# An antibody Fv against a KTSC domain-containing protein

The starting design was an antibody Fv modelled against a KTSC domain-containing protein from Scalindua.

Target sequence: MKTCNITDFMGIITPWLSSDYLRRVYKDDKGHLLLEFRDGVKDVYQIEDCTDEQLKEVLVGFKEKGIQVEE

Starting design: VH: QVQLVESGGGVVQPGRSLRLSCAASGFTYDNTYMHWVRQAPGKGLEWVAVIKYDPKGKSYIESVKGRFTISRDNSKNTLYLQMNSLRVEDTAVYYCALESFSEKNNLSNWGQGTLVTVSS VL: DVVMTQSPLSLAVTLGQPASISCRSTQSFRLFGLFSFINWFQQRPGQSPRRLIYKATNRDSGVPDRFSGSESGTDFTLKISRVEAEDVGLYYCMQSMQPPYTFGQGTKVEIK

Modelled complex:
């Protein structure tokens, strides 16, 4: 699991920000983001400076890129 | 002081292979994203590939998928590009570049490049 | 793929005069209501690229304040307030929001 701020998270995920690489994205009940890649690898991120509203906007952004989001 | 030094370029015939290396120093290597960017003679910059720090995550431009493999050895602070089935259009200066861990999502530091020439 | 279109592709400028380079993308990069992931690079003759601007408007450490970046929607601009002889070279914009990362065609800046 990687702990980061929102700016860092955005930089970390941009090489993979496509449905070609990401199968789906989850949020757990602690506010962690789980990224499941199409090869089955799962990454877990904690975004420490992210409000609940900002996290919702991040999830909307994944949906806009055609990536499946599960709540 | 961040330093990135590419090596392994040369002149090869189409269909042959080359392996590029990038030696890194002056920063914490095993927590970075590393990239390859190329520039054909007289042409613009083209992003080629990136590798994650764990070093499983990889992303490539479509024209090199299945032919090029990016890899890294975190114990040696070294990035690699294995280039198979080389084509004339792969002729370029190849740069390695660091995605800065303090300024994320940018190619903050670049090496001096290594020239790969594919010709018969 | 996101297309980044630079204009002009070539620019001849008198020393001390301003220069402006435009870059337009086919998509917006204010995803999530956050930063635009547009970068500007300078490549002096015979040298490797050097980052000037990141996140559309942020000047990199050690970059002179005569360089500035701005954004409006999908249009991005690099300005040099007073061109100096050392500013000769190629300038590229790049999007780093989504794969594959893509560069503009480049703009050659020369002193006339």
């Amino acid at each position: 699991m990687k702990t980061c701020n929102i700016t860092d998270f955005m930089g970390i995920i941009t090489p993979w920000l496509s449905s070609d690489y990401l199968r789906r994205v989850y949020k757990d009940d602690k506010g962690h983001l789980l990224l499941e890649f199409r090869d089955g690898v799962k990454d877990v991120y904690q975004i420490e400076d992210c409000t609940d509203e900002q996290l919702k906007e991040v999830l909307v952004g994944f949906k806009e890129k055609g990536i499946q989001v599960e709540e | 002081q961040v330093q990135l030094v590419e090596s392994g370029g040369g002149v090869v015939q189409p269909g042959r292979s080359l392996r590029l290396s990038c030696a890194a120093s002056g920063f914490t290597y095993d927590n970075t994203y590393m990239h390859w960017v190329r520039q054909a003679p007289g042409k613009g910059l083209e992003w080629v590939a990136v590798i994650k720090y764990d070093p499983k995550g990889k992303s490539y431009i479509e024209s090199v998928k299945g032919r090029f493999t990016i890899s890294r050895d975190n114990s040696k602070n070294t990035l690699y590009l294995q280039m198979n089935s080389l084509r004339v259009e792969d002729t370029a200066v190849y740069y390695c570049a660091l995605e800065s861990f303090s300024e994320k999502n940018n190619l903050s530091n670049w090496g001096q490049g290594t020239l790969v020439t594919v010709s018969s | 793929d996101v297309v980044m279109t630079q204009s002009p592709l070539s620019l001849a400028v008198t020393l001390g005069q301003p220069a402006s380079i435009s870059c337009r993308s086919t998509q917006s990069f204010r995803l999530f209501g956050l930063f635009s992931f547009i970068n500007w690079f300078q490549q002096r003759p015979g040298q490797s690229p050097r980052r000037l601007i990141y996140k559309a408007t942020n000047r990199d450490s050690g970059v002179p304040d005569r360089f500035s970046g701005s954004e409006s929607g999908t249009d991005f601009t690099l300005k040099i307030s007073r061109v100096e002889a050392e500013d000769v070279g190629l300038y590229y914009c790049m999007q780093s929001m989504q794969p594959p990362y893509t560069f503009g065609q480049g703009t050659k800046v020369e002193i006339k």

Structures and outcomes were computed rather than measured, with each mutation judged by how a predictive model rated the interface. Numbering is sequential along each chain.

Both chains converged on the target loop containing Pro15 and Trp16. VH Tyr33 and Val50 lay against both residues, while VH Lys52 touched Trp16 and formed a salt bridge with target Asp43. VL Pro99 and Tyr101 also met Pro15. From CDR-L1, VL Leu31, Phe32, Leu34, Phe35 and Phe37 spread over the target helices carrying Met10 and Gly61.

## VL F35G and Y101F

Together, VL F35G and Y101F reduced predicted binding relative to the start. Phe35 had rested on target Thr7, and Tyr101 had contacted target Thr14 and Pro15, hydrogen-bonding to the threonine. The mutations removed a ring and a hydroxyl, but the design could not be placed reliably, and neither loss could be singled out.

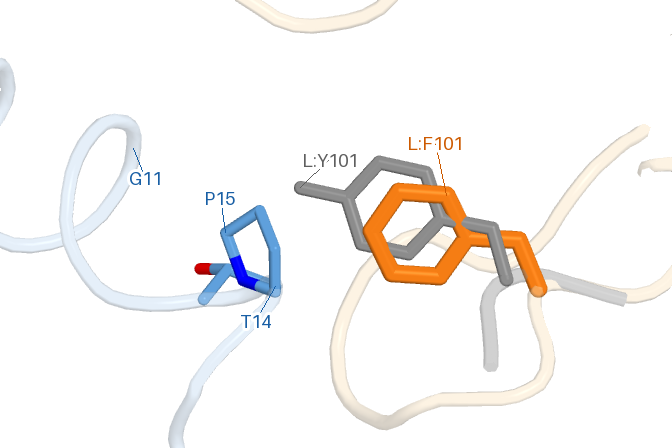
VL Y101F near target Gly11, Thr14 and Pro15, with the old side chain gray, the new one orange and target residues blue. Only one of the repeated predictions is pictured each time, with dashes for its possible hydrogen bonds; the discussion ignores those that don't recur across predictions.

## VH G57D

VH G57D ranked worse than the starting design. This CDR-H2 glycine had only grazed target Trp16. The variant's position was uncertain, but a carboxylate here may have been repelled by nearby target Asp39 and Asp43.

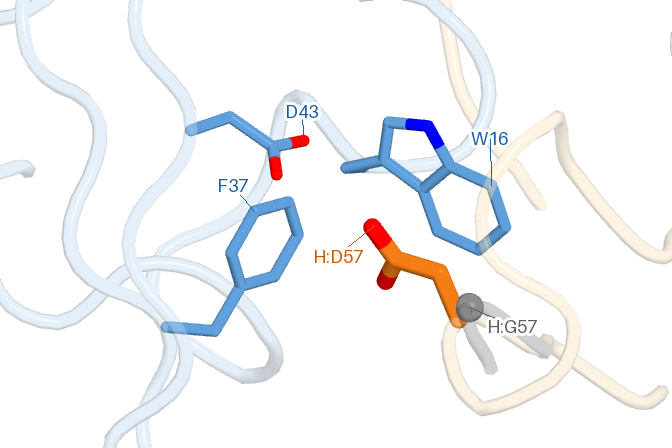
VH G57D overlaid on the earlier pose, near target Trp16, Phe37 and Asp43.

## VL F37A and P99V

With VL F37A and P99V, predicted binding was essentially unchanged, and neither was kept. Alanine gave up the ring's contact with target Met10. Valine retained target Pro15 but not Leu17 or Tyr21, and VL Tyr101 lost its hydrogen bond to target Thr14. The contacts did not explain why these losses were tolerated.

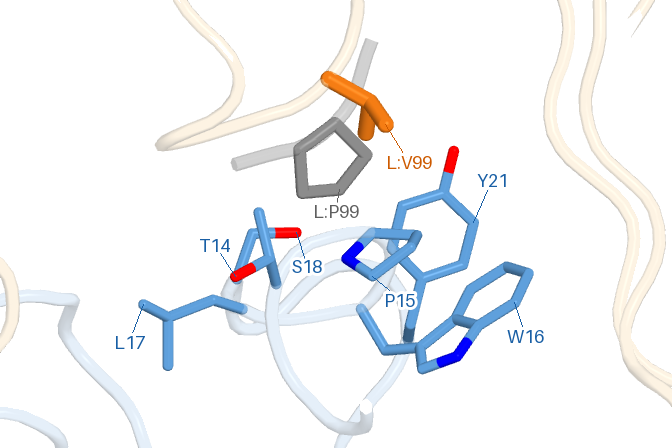
VL P99V beside target Thr14 through Ser18 and Tyr21.

## VH Y33V and VL L31D

The design carrying VH Y33V and VL L31D was a poorer predicted binder. Tyr33 had packed against target Ile12, Pro15 and Trp16, hydrogen-bonding to Trp16 and the Ile12 backbone. Leu31 had touched target Gly61 and Lys65. No dependable arrangement emerged; either valine's shorter, nonpolar side chain or the new charge in a hydrophobic loop could have been responsible.

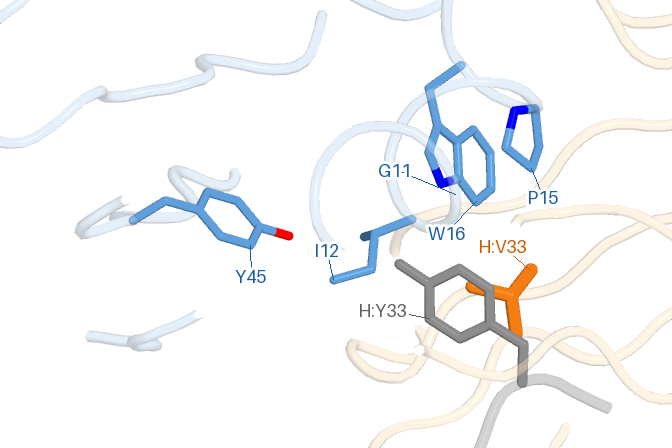
VH Y33V near target Ile12, Pro15 and Trp16.

## VL L31R and Y101L

Combining VL L31R with Y101L was computed to be unfavorable. Arginine introduced a positive charge where leucine had met target Lys65, while Leu101 lacked the ring and hydroxyl that had engaged target Thr14 and Pro15. Both were plausible costs, though the complex was too uncertain to show either.

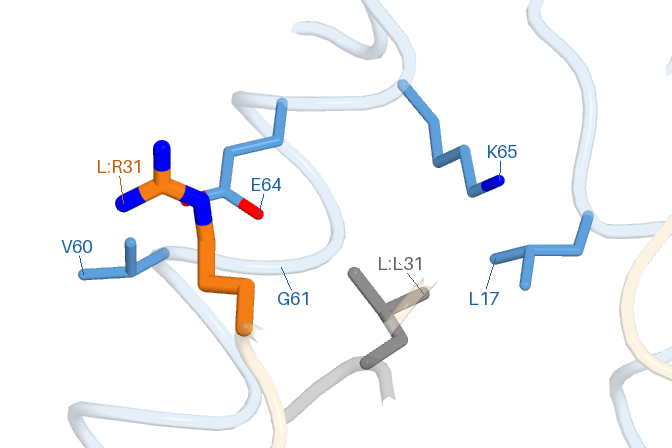
VL L31R overlaid on the earlier pose, near target Leu17, Gly61, Glu64 and Lys65.

## VH Y53L and VL P99T

VH Y53L with VL P99T was expected to reduce affinity. Tyr53 had leaned on target Lys2, and Pro99 on target Pro15, Leu17 and Tyr21. The new contacts could not be assigned with confidence. Losing the aromatic surface or the proline's constraint on CDR-L3 might have loosened the fit.

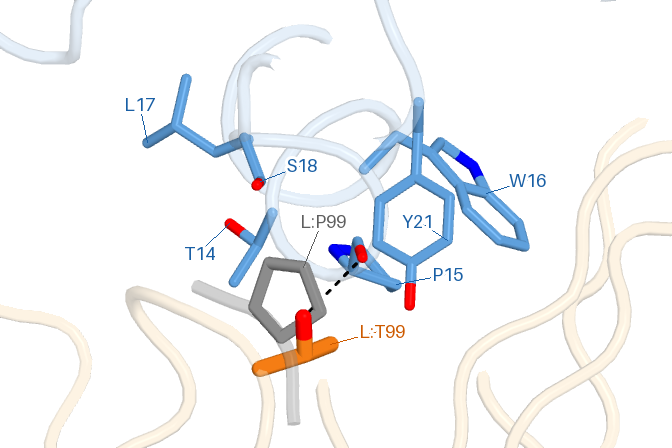
VL P99T near target Pro15, Leu17 and Tyr21.

## VH G57R

VH G57R improved predicted binding, and this design became the current lead. Where glycine had scarcely reached the target, arginine lay against target Trp16 and Phe37 and formed a salt bridge with Asp39. New hydrogen bonds joined the VH Lys58 backbone to target Trp16 and VH Ser59 to the target Pro15 backbone. A like-charge approach between VH Asp54 and target Asp43 disappeared, as did the hydrogen bond from VH Tyr33 to Trp16.

A long cation probably suited this aromatic, acidic patch, consistent with the opposite result for aspartate.

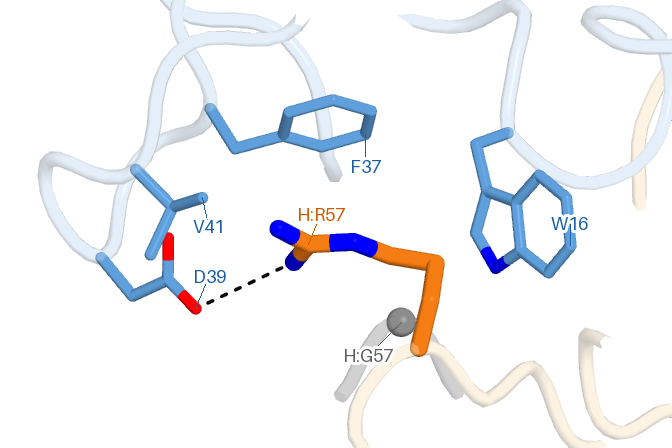
VH G57R near target Trp16, Phe37, Asp39 and Val41.

## VH N105Y

VH N105Y ranked about level with the current lead and was not carried forward. The CDR-H3 asparagine had just brushed target Gly11. Tyrosine packed against Gly11 and target Asp8 and hydrogen-bonded to the latter, but the added contacts brought no evident benefit.

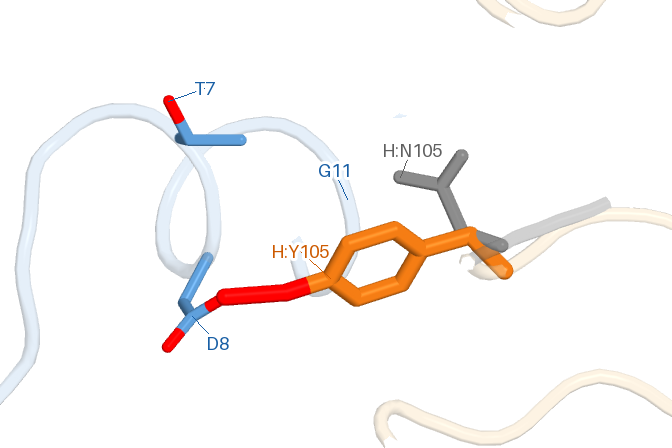
VH N105Y near target Thr7, Asp8 and Gly11.

## VH K52S and N106T

VH K52S and N106T gave a better predicted binder, and both joined Arg57 in the current lead. Ser52 still touched target Trp16 but gave up the salt bridge to Asp43, which now paired with VH Arg57. Position 106 made no consistent contact before or after. VH Lys104 replaced VL Tyr101 in hydrogen-bonding to target Thr14.

Removing lysine may have eased crowding of positive charges near Arg57, although an indirect effect of Thr106 was also possible.

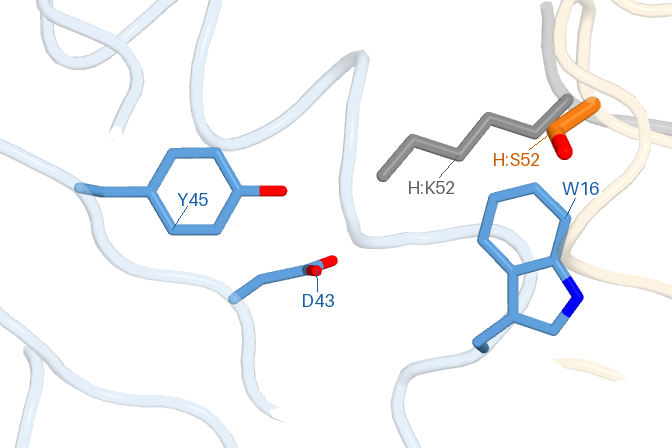
VH K52S near target Trp16, Asp43 and Tyr45.

## VH R57K and F101P

Predicted binding was sharply reduced by VH R57K with F101P. Lysine preserved arginine's contacts with target Trp16, Phe37 and Asp43, whereas proline lost the packing of Phe101 against target Gly11 and Ile12. Contacts shifted elsewhere too, with VH Asn105 replacing Lys104 at target Thr14. This suggested that proline had reshaped CDR-H3, but a cost from lysine could not be excluded.

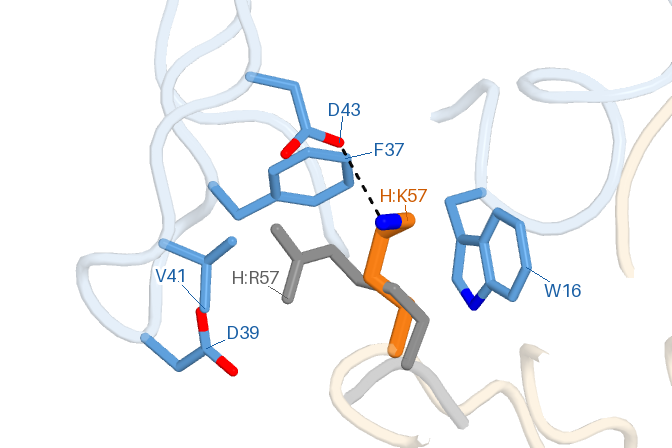
VH R57K near target Trp16, Phe37, Asp39 and Asp43.

## VL P99V

On its own, VL P99V ranked worse than the current lead. Proline by now fitted against target Pro15, Trp16, Leu17, Ser18 and Tyr21; valine reached only Pro15 and Tyr21. VH Ser52 lost its packing against Trp16, and VH Lys58 its backbone hydrogen bond. Valine had been tolerated alongside F37A in the starting design, perhaps because proline's contacts were then less extensive.

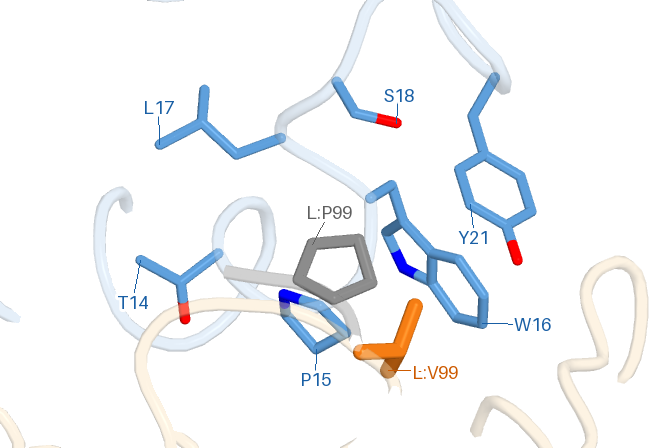
VL P99V near target Pro15, Trp16, Leu17, Ser18 and Tyr21.

## VH S52Q and VL P99A

The pairing of VH S52Q and VL P99A was computed to be strongly unfavorable. Glutamine, like serine, touched target Trp16, but alanine kept only target Pro15 among proline's partners. The VH Lys58 backbone bond to Trp16 was again absent. Poorer coverage of the target loop was a likely cause, possibly compounded by glutamine's bulk.

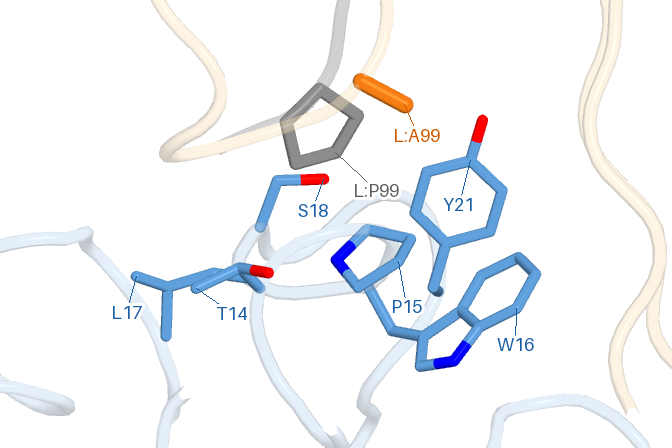
VL P99A beside target Thr14 through Ser18 and Tyr21.

## VH E103D and VL F37L

VH E103D with VL F37L produced a much poorer predicted binder. Shortening Glu103 removed a marginal contact with target Asp8, while Leu37 kept target Met10 but lost Thr14. VH Ser52 and Lys58 also lost their interactions with target Trp16. These changes did not readily explain so large a drop, especially as an earlier design had tolerated alanine at VL position 37.

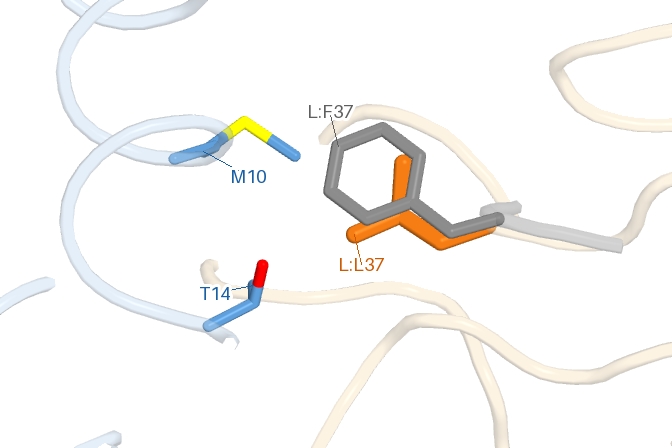
VL F37L near target Met10 and Thr14.

## VH R57W and VL L31A

The design with VH R57W and VL L31A ranked far worse than the current lead. It had no well-defined placement on the target. Tryptophan could not reproduce the salt bridge from Arg57 to target Asp43, and alanine lacked the reach with which Leu31 had by then met target Leu17. Either deficit might have mattered.

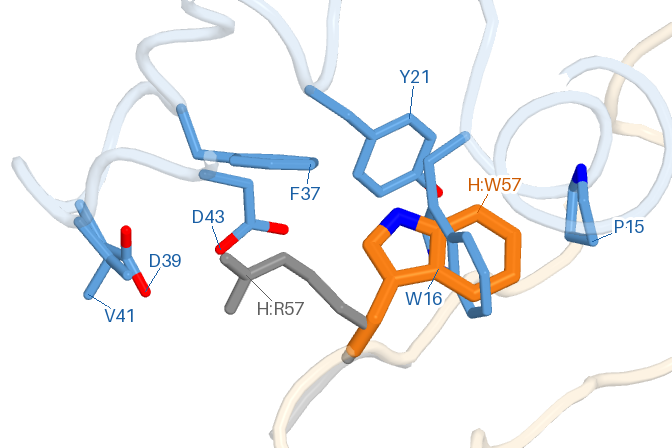
VH R57W overlaid on the earlier pose, near target Trp16, Phe37, Asp39 and Asp43.

## VH S52T and R57V

VH S52T and R57V were together expected to reduce affinity greatly. Both original residues had contacted target Trp16, and arginine had also engaged target Phe37 and Asp43. The new geometry was unreliable, but short, neutral valine probably left that patch unfilled. Threonine's share remained unknown.

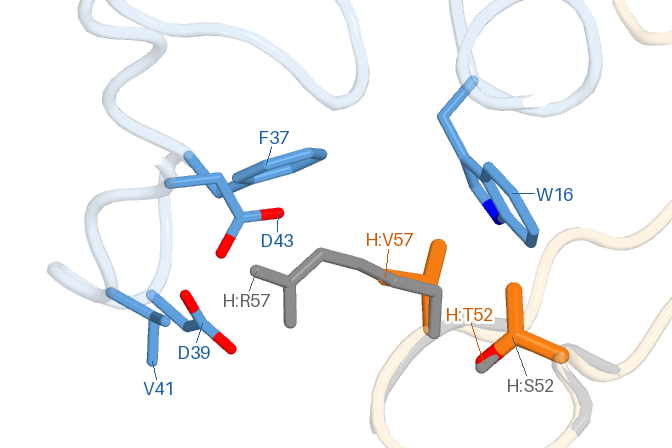
VH R57V and S52T overlaid on the earlier pose, near target Trp16, Phe37, Asp39 and Asp43.

## VH N105Y and VL F29L

VH N105Y with VL F29L was expected to enhance affinity, and both were kept. Asn105 had made no consistent contact in the current lead; tyrosine packed against target Thr7 and Gly11 and hydrogen-bonded to the Thr7 backbone. Neither residue at VL position 29 steadily touched the target. The hydrogen bond to target Thr14 passed from VH Lys104 back to VL Tyr101.

N105Y alone had been neutral earlier, so the gain may have depended on Leu29, on the intervening VH mutations, or on both.

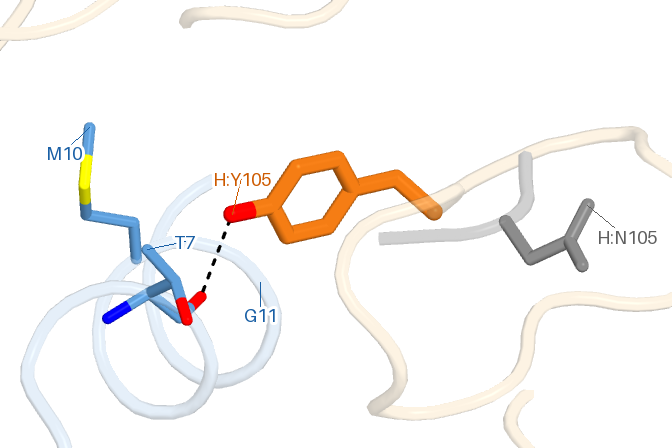
VH N105Y near target Thr7, Met10 and Gly11.

## The resulting design

That design was the best overall. With VH K52S, G57R, N105Y and N106T and VL F29L, it ranked far better than the start, and its interface was confidently predicted.

Final design: VH: QVQLVESGGGVVQPGRSLRLSCAASGFTYDNTYMHWVRQAPGKGLEWVAVISYDPKRKSYIESVKGRFTISRDNSKNTLYLQMNSLRVEDTAVYYCALESFSEKYTLSNWGQGTLVTVSS VL: DVVMTQSPLSLAVTLGQPASISCRSTQSLRLFGLFSFINWFQQRPGQSPRRLIYKATNRDSGVPDRFSGSESGTDFTLKISRVEAEDVGLYYCMQSMQPPYTFGQGTKVEIK

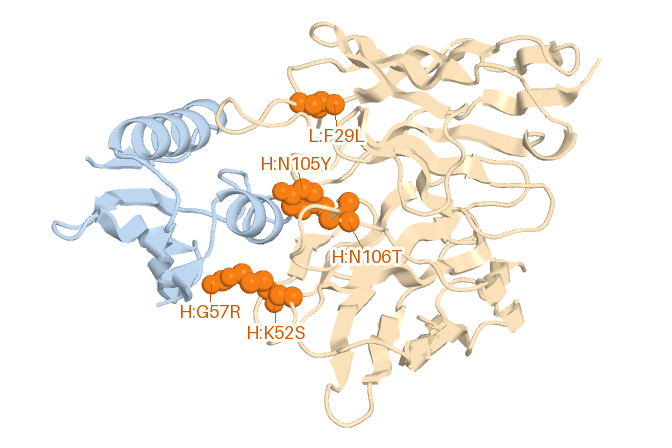
The final complex, with the target pale blue, the binder pale orange and side chains that differ from the start as orange spheres.

## What this target wanted from a binder

The predictions favored close enclosure of the target's Pro15 and Trp16 loop. The clearest preferences, each supported by a single mutation, were a long cation, arginine, at VH 57 to span target Trp16 and Phe37 and reach Asp39 or Asp43, and proline at VL 99 to follow the loop. The best design completed the enclosure with hydrogen-bonding aromatics, VH Tyr33 and VL Tyr101, and small polar residues, VH Ser52 and Ser59.

Over the helices, the favored design offered hydrophobic side chains at VL 31, 32, 34, 35 and 37 around target Met10, and aromatics at VH 101 and 105 against target Ile12, Gly11 and Thr7. Their individual contributions were less certain.

The predictions argued against an acid at VH 57 and against replacing VL Pro99. More tentatively, paired mutations disfavored neutral replacements for VH Arg57, charge at VL 31, and removal of the rings at VH 33, VH 101 or VL 101.